The surface this binder covers is a stretch of β-strands and neighboring loops, carrying both charged and hydrophobic side chains, on an (S)-ureidoglycine aminohydrolase cupin domain-containing protein from Rhodococcus. The binder is a nanobody of 122 residues. All structures and binding effects here are computed, and only experiments could confirm them.

Target sequence: MTGPAAGVVAWESGPHIEARTADLDYHRLPDEQVIGDSVPMVGERVLGDFAGVTVGVWEIEPSVSSDVEIDEVFVVLSGDATVQFDDGTPDLELGPGSVVHVRSGQKTRWIVRDTLRKIFIAAPAT

Starting nanobody: QVQLQESGGGLVQAGGSLRLSCAKSGRTSRNYSMGWFRQAPGKEREFVAAIILKYGITNYADSVKGRFTILRDKGMNTAYLQMNSLEPEDTAVYYCAAWTGTSVTEESVDFWGQGTQVTVSS

Computed backbone of the complex, before any changes:
Amino acid sequence: MTGPAAGVVAWESGPHIEARTADLDYHRLPDEQVIGDSVPMVGERVLGDFAGVTVGVWEIEPSVSSDVEIDEVFVVLSGDATVQFDDGTPDLELGPGSVVHVRSGQKTRWIVRDTLRKIFIAAPAT
Amino acid sequence: QVQLQESGGGLVQAGGSLRLSCAKSGRTSRNYSMGWFRQAPGKEREFVAAIILKYGITNYADSVKGRFTILRDKGMNTAYLQMNSLEPEDTAVYYCAAWTGTSVTEESVDFWGQGTQVTVSS
């Protein structure tokens, strides 16, 4: 089987993708991240690479979850959430227009009240 | 305790394909990446491919780009390495790895599988 060109998901349909309505691939959040008994669906789609980082869209249903972050910047498109940190960083209140830099290894708790959709810009594993 | 179980290795002719799988078991809140390294006879173990489970972000060694594809299942417990257009220099023991950081160095790996042999004959 011959594969596509080396690397990553390419920008297939030209320079513009509408992130607010882009179709995503959904899966259940892994059980070890779920706090409580309600398991949210998570949607995600890698759009492509740019300047050594990966750009994509991500969303999660209302839920409470834990995570250990990777190095990324994200921009919230819609939704409502609080992010709590275990390292003394003050709680973040997220809504449309929030721009956040989280660092690899930060432990977080995400309290999502309305489905949160964001653009993520993340470094690949190196 | 996280444990990694590999399967899918074997002997294949050059130009052929194999799919490796690695099943993760045991409880952990910390594994955010899975991937493969490989070690050919007389060589250092080298990075092959990784997937960051959170977003499905993939990374590949230059030597395998376009030929190998790393995939995850929706349950986030199993990673697969689809290896196409295999060449004799792909012959190696392939080790599944799991880790919580973003570095793909051997020293950053938290858990290793036992290794599975892939042999590509000419």

Residues are numbered sequentially along each chain, without an antibody scheme. Every swap is made in the binder, and each mutant is compared with its parent, the best design so far.

Lys54 to His, in CDR2, is predicted to be binding-neutral, so the parent stays. The lysine forms salt bridges with target Asp67, Glu69 and Glu72, but also sits near the like charge of target Lys118. Histidine instead hydrogen-bonds to target Asp67 and the Val68 backbone, and rests against Ile70. The binder shifts, its Asn31 gaining a contact while Lys24 and Lys74 lose theirs. New contacts and relief from repulsion may offset the lost salt bridges.

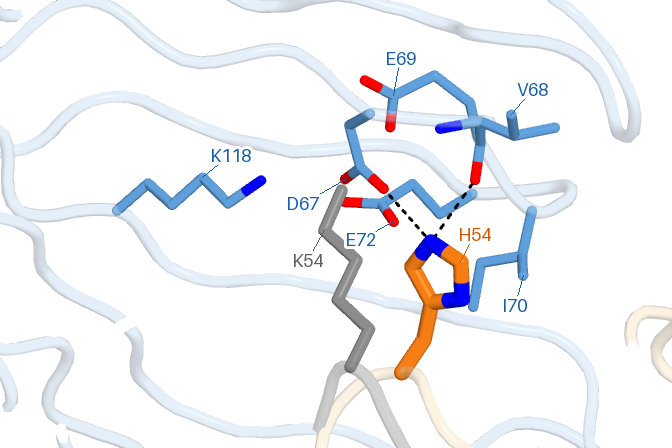
Lys54 to His, with the old side chain gray, the new one orange, and target residues including Asp67, Glu69 and Glu72 blue. Dashes in these pictures mark polar contacts in a single prediction; the description keeps to bonds found in a majority of the models.

The next mutant combines Thr28 to Pro in CDR1 with Tyr55 to Ala in CDR2. Predicted binding is greatly diminished, and both are dropped. The threonine only grazes target Glu32, whereas the tyrosine lies against target Trp58, Ile70, Glu72, Lys118 and Phe120, hydrogen-bonding to the two charged residues. The mutant cannot be placed reliably on the target. Losing the tyrosine is the likelier cause, though proline could also distort CDR1.

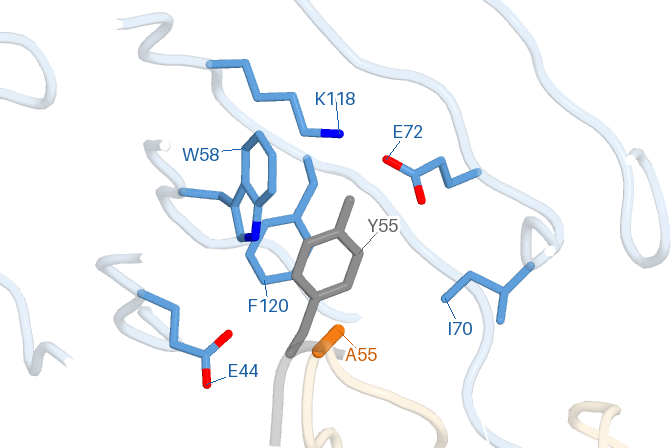
Tyr55 to Ala, overlaid on the parent's pose, with target Trp58, Ile70, Glu72, Lys118 and Phe120.

The Lys54 to Tyr mutant, set against the parent, is a far weaker binder in the prediction and is discarded. The lysine's salt bridges are gone, and no dependable binding arrangement emerges. Since histidine is tolerated, lost charge alone is a poor explanation. The larger ring may not fit among the target's acidic side chains.

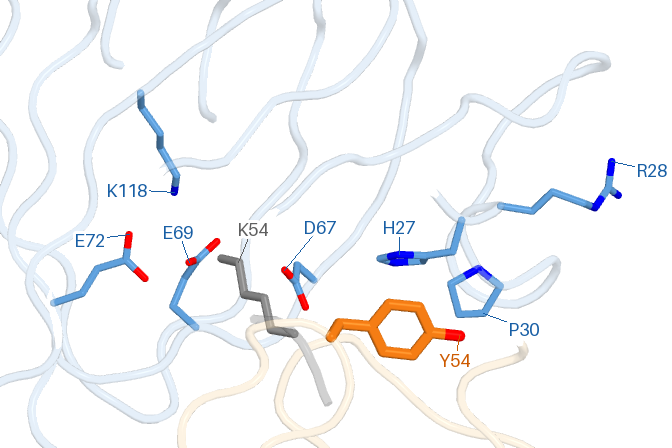
Lys54 to Tyr, with target Asp67, Glu69, Glu72 and Lys118.

With Tyr55 to Val, the binder's modelled hold on the target is much weaker, and the parent stands. The complex becomes too uncertain to describe. Short, branched valine probably cannot span the space between target Trp58, Ile70 and Phe120, and it has no hydroxyl to offer Glu72 or Lys118.

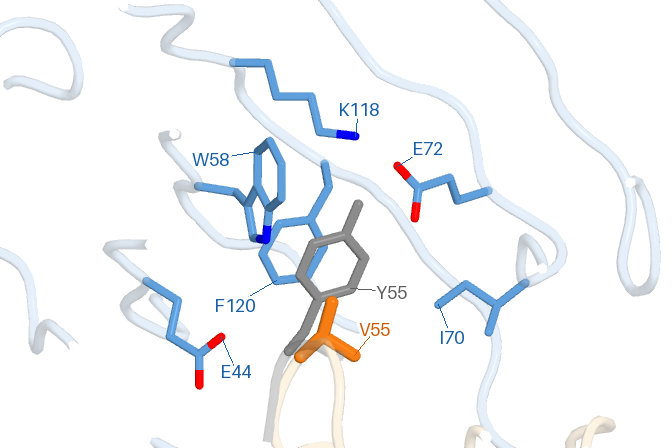
Tyr55 to Val, with target Trp58, Ile70, Glu72, Lys118 and Phe120.

Tyr55 to Met also compares with the parent as far weaker in predicted binding, and is rejected. Methionine is longer and more flexible than valine, yet no trustworthy pose replaces the one tyrosine supports. Hydrophobic reach apparently cannot stand in for a flat ring with a polar tip.

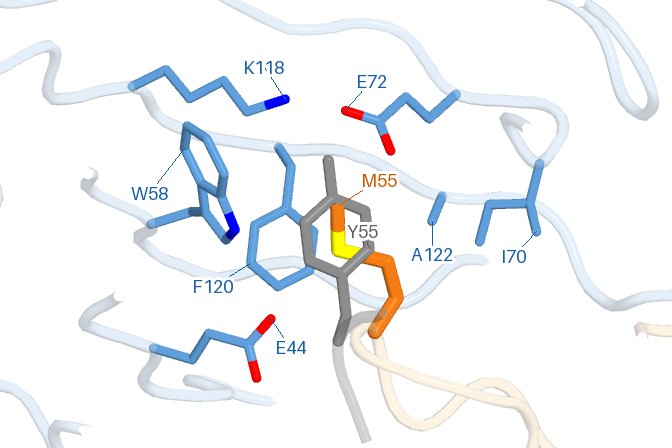
Tyr55 to Met, with target Trp58, Ile70, Glu72, Phe120 and Ala122.

Pairing Ile57 to Leu in CDR2 with Ser103 to Pro in CDR3 leaves predicted affinity about level, and neither is kept. Isoleucine contacts target Thr54, Phe120 and Pro124, while leucine retains only Thr54. Proline gives up the serine's faint touch on target Thr126. Binder Thr102 loses its backbone hydrogen bond to that residue, and binder Lys74 leaves target His27. Binder Tyr55 newly reaches target Ala122, which may partly compensate.

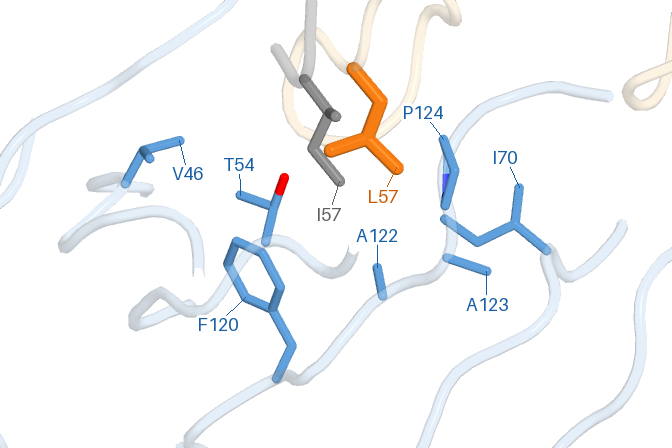
Ile57 to Leu, with target Thr54, Phe120 and Pro124.

Gly56 to Ser, in CDR2, is neutral for computed binding and is not adopted. Glycine brushes target Glu44, and serine makes no lasting contact. The binder shifts: its Arg30 replaces Lys24 as the partner of target Glu32, and its Arg72 loses a salt bridge to target Glu44. Binder Lys54 meets target Ile70 and moves away from Lys118. These exchanges seem to cancel.

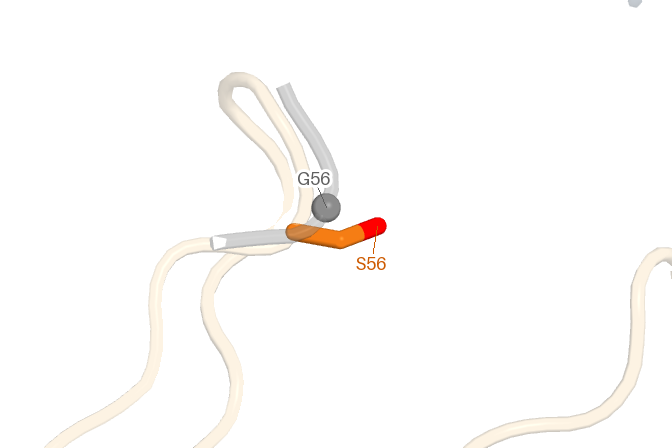
Gly56 to Ser, with no target residue near enough to draw.

Now consider Tyr55 to Leu. Predicted binding falls sharply, so the tyrosine stays. Leucine offers bulk for the target's Trp58 and Phe120, but no credible complex results. Like valine and methionine, it lacks both the ring and the hydroxyl, so these mutants cannot tell us which matters more.

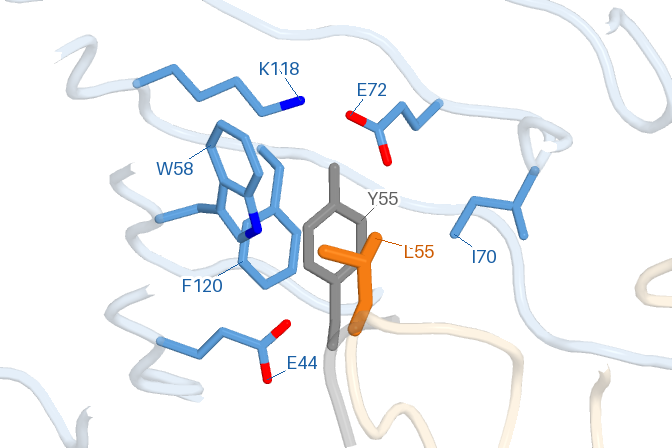
Tyr55 to Leu, with target Trp58, Ile70, Glu72, Lys118 and Phe120.

The Leu53 to Ile mutant, in CDR2, is expected to bind about as well as the parent, which remains in place. Neither side chain consistently touches the target, so moving the branch point plausibly matters little. A new contact between binder Thr102 and target Ala125 brings no clear benefit.

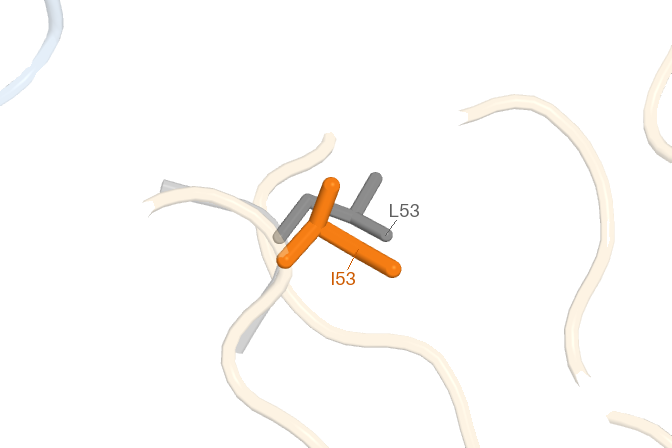
Leu53 to Ile, with no target residue within drawing range.

With Thr28 to Asp, the predicted grip on the target is stronger, and this mutant becomes the parent. Both side chains merely skim target Glu32, an unlikely partner for another acid. Binder Ile52 loses contact with target Ala125, and binder Thr102 with target Ile70. The contacts do not explain the gain, though an effect on the shape of CDR1 is possible.

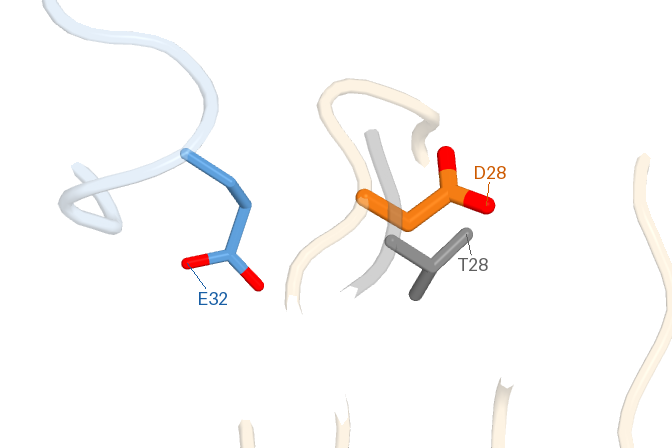
Thr28 to Asp, with target Glu32.

Ser29 to Ala, in CDR1, is predicted to be equivalent to this Asp28 parent and is set aside. Both residues lightly touch target Glu32, Gln33 and Ser66, with alanine exchanging a faint contact with Asp67 for one with Val68. Binder Asn31 gains a hydrogen bond to that valine's backbone. The serine hydroxyl appears dispensable.

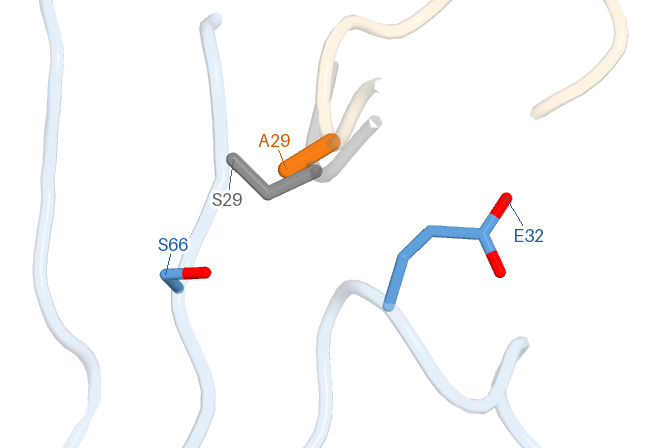
Ser29 to Ala, with target Glu32 and Ser66.

Ala50 to Asn in CDR2, together with Ser103 to Gly in CDR3, yields a gain in predicted affinity, and both join Asp28 in the parent. Asparagine loses the alanine's marginal contact with target Ala125, while glycine, like serine, just reaches target Thr126. Binder Ser29 settles against target Glu32, but binder Ile52 and Ile57 leave target Pro124, and Ile52 also leaves Ile70. Glycine may let CDR3 bend more comfortably, but neither swap can be credited alone.

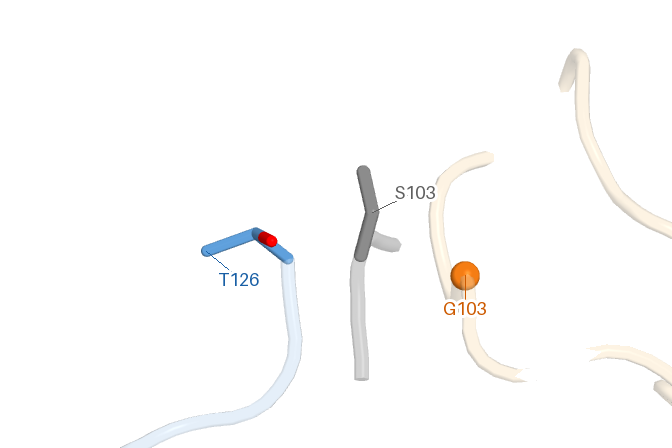
Ser103 to Gly, with target Thr126.

Ile57 to Val, combined with returning Gly103 to Ser, is a large loss for predicted binding, and both are abandoned. Valine keeps the isoleucine's contact with target Thr54 but misses Phe120, and position 103 still grazes target Thr126. Binder Ser29, Lys54 and Val104 lose their contacts with target Glu32, Trp58 and Thr126, respectively. Leucine at 57 also misses Phe120 with no overall penalty, so that contact alone is an unconvincing cause. Valine's smaller size, the loss of glycine or both may be responsible.

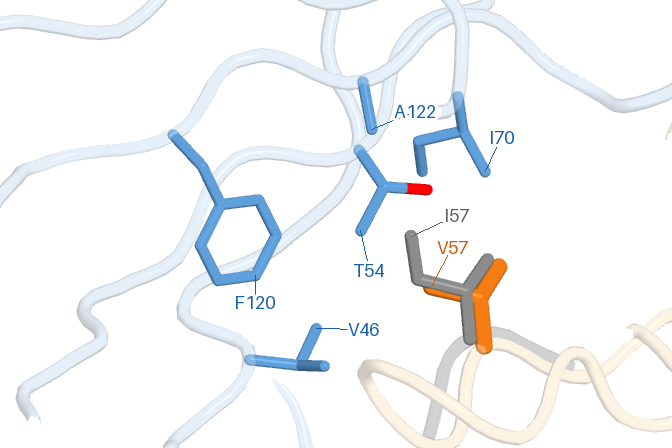
Ile57 to Val, with target Val46, Thr54 and Phe120.

Another mutant carries Thr102 to Ser, in CDR3. Modelled binding is diminished, so the threonine is retained. It lightly touches target Val68, Glu69, Ser104, Gly105 and Ala125, whereas serine brushes only Ser104 and Thr126. Binder Ser29 also parts from target Glu32, and binder Ile57 from Phe120. The threonine's methyl group may help seat the loop through several small contacts.

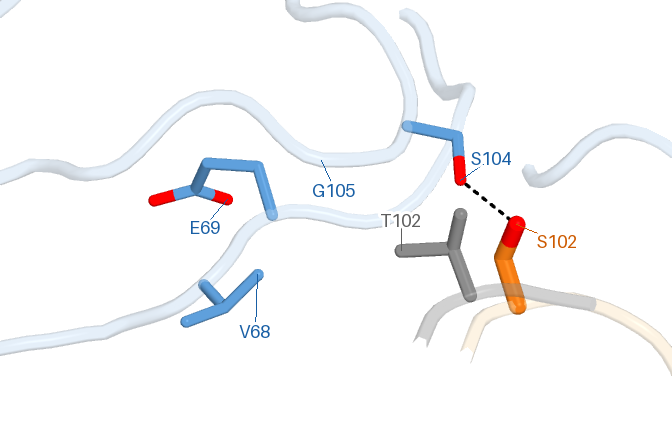
Thr102 to Ser, with target Val68, Glu69, Ser104 and Gly105.

The Tyr32 to Leu mutant, in CDR1, is a stronger predicted binder than the parent and replaces it. The parent's tyrosine lies against target Ile70 and Ala125, while leucine meets Val68. Binder Arg30 gains contact with target Gln33 as Ser29 loses Glu32, and binder Val104 forms a backbone hydrogen bond with target Thr126. A compact aliphatic side chain may suit the valine and leave the neighboring loops room to settle.

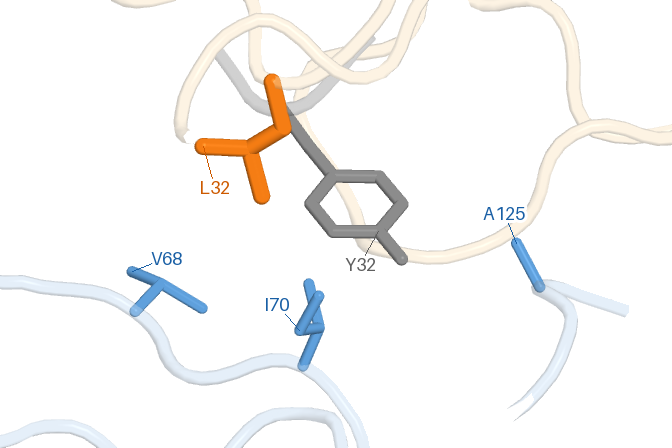
Tyr32 to Leu, with target Val68, Ile70 and Ala125.

This mutant is the best design overall, carrying Asp28, Leu32, Asn50 and Gly103. Its interface is modelled with confidence, and its predicted binding is far better than that of the starting nanobody.

Final nanobody: QVQLQESGGGLVQAGGSLRLSCAKSGRDSRNLSMGWFRQAPGKEREFVANIILKYGITNYADSVKGRFTILRDKGMNTAYLQMNSLEPEDTAVYYCAAWTGTGVTEESVDFWGQGTQVTVSS

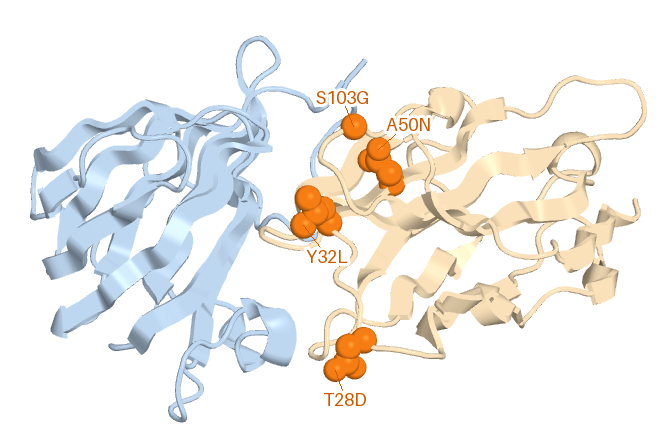
The final complex, with the target pale blue, the binder pale orange and the side chains changed from the start as orange spheres.

Against this target, the predictions favor an interface centered on binder Tyr55, with its ring among target Trp58, Ile70 and Phe120 and hydrogen bonds to Glu72 and Lys118. Beside it, binder position 54 takes lysine or histidine facing the acidic patch around target Asp67. Hydrophobic support comes from binder Leu32 on target Val68, Ile52 on Ile70 and Ile57 on Thr54. In CDR3, binder Thr102 hydrogen-bonds to target Ser104, and binder Val104 pairs its backbone with target Thr126. The framework adds salt bridges from binder Lys24 and Arg72 to target Glu32 and Glu44, though each can be lost when other contacts form.

The predictions also favor binder Asp28, and Asn50 with Gly103, for reasons the contacts leave unclear. They argue against aliphatic replacements for Tyr55, tyrosine at 54, serine at 102, and valine at 57 combined with serine at 103.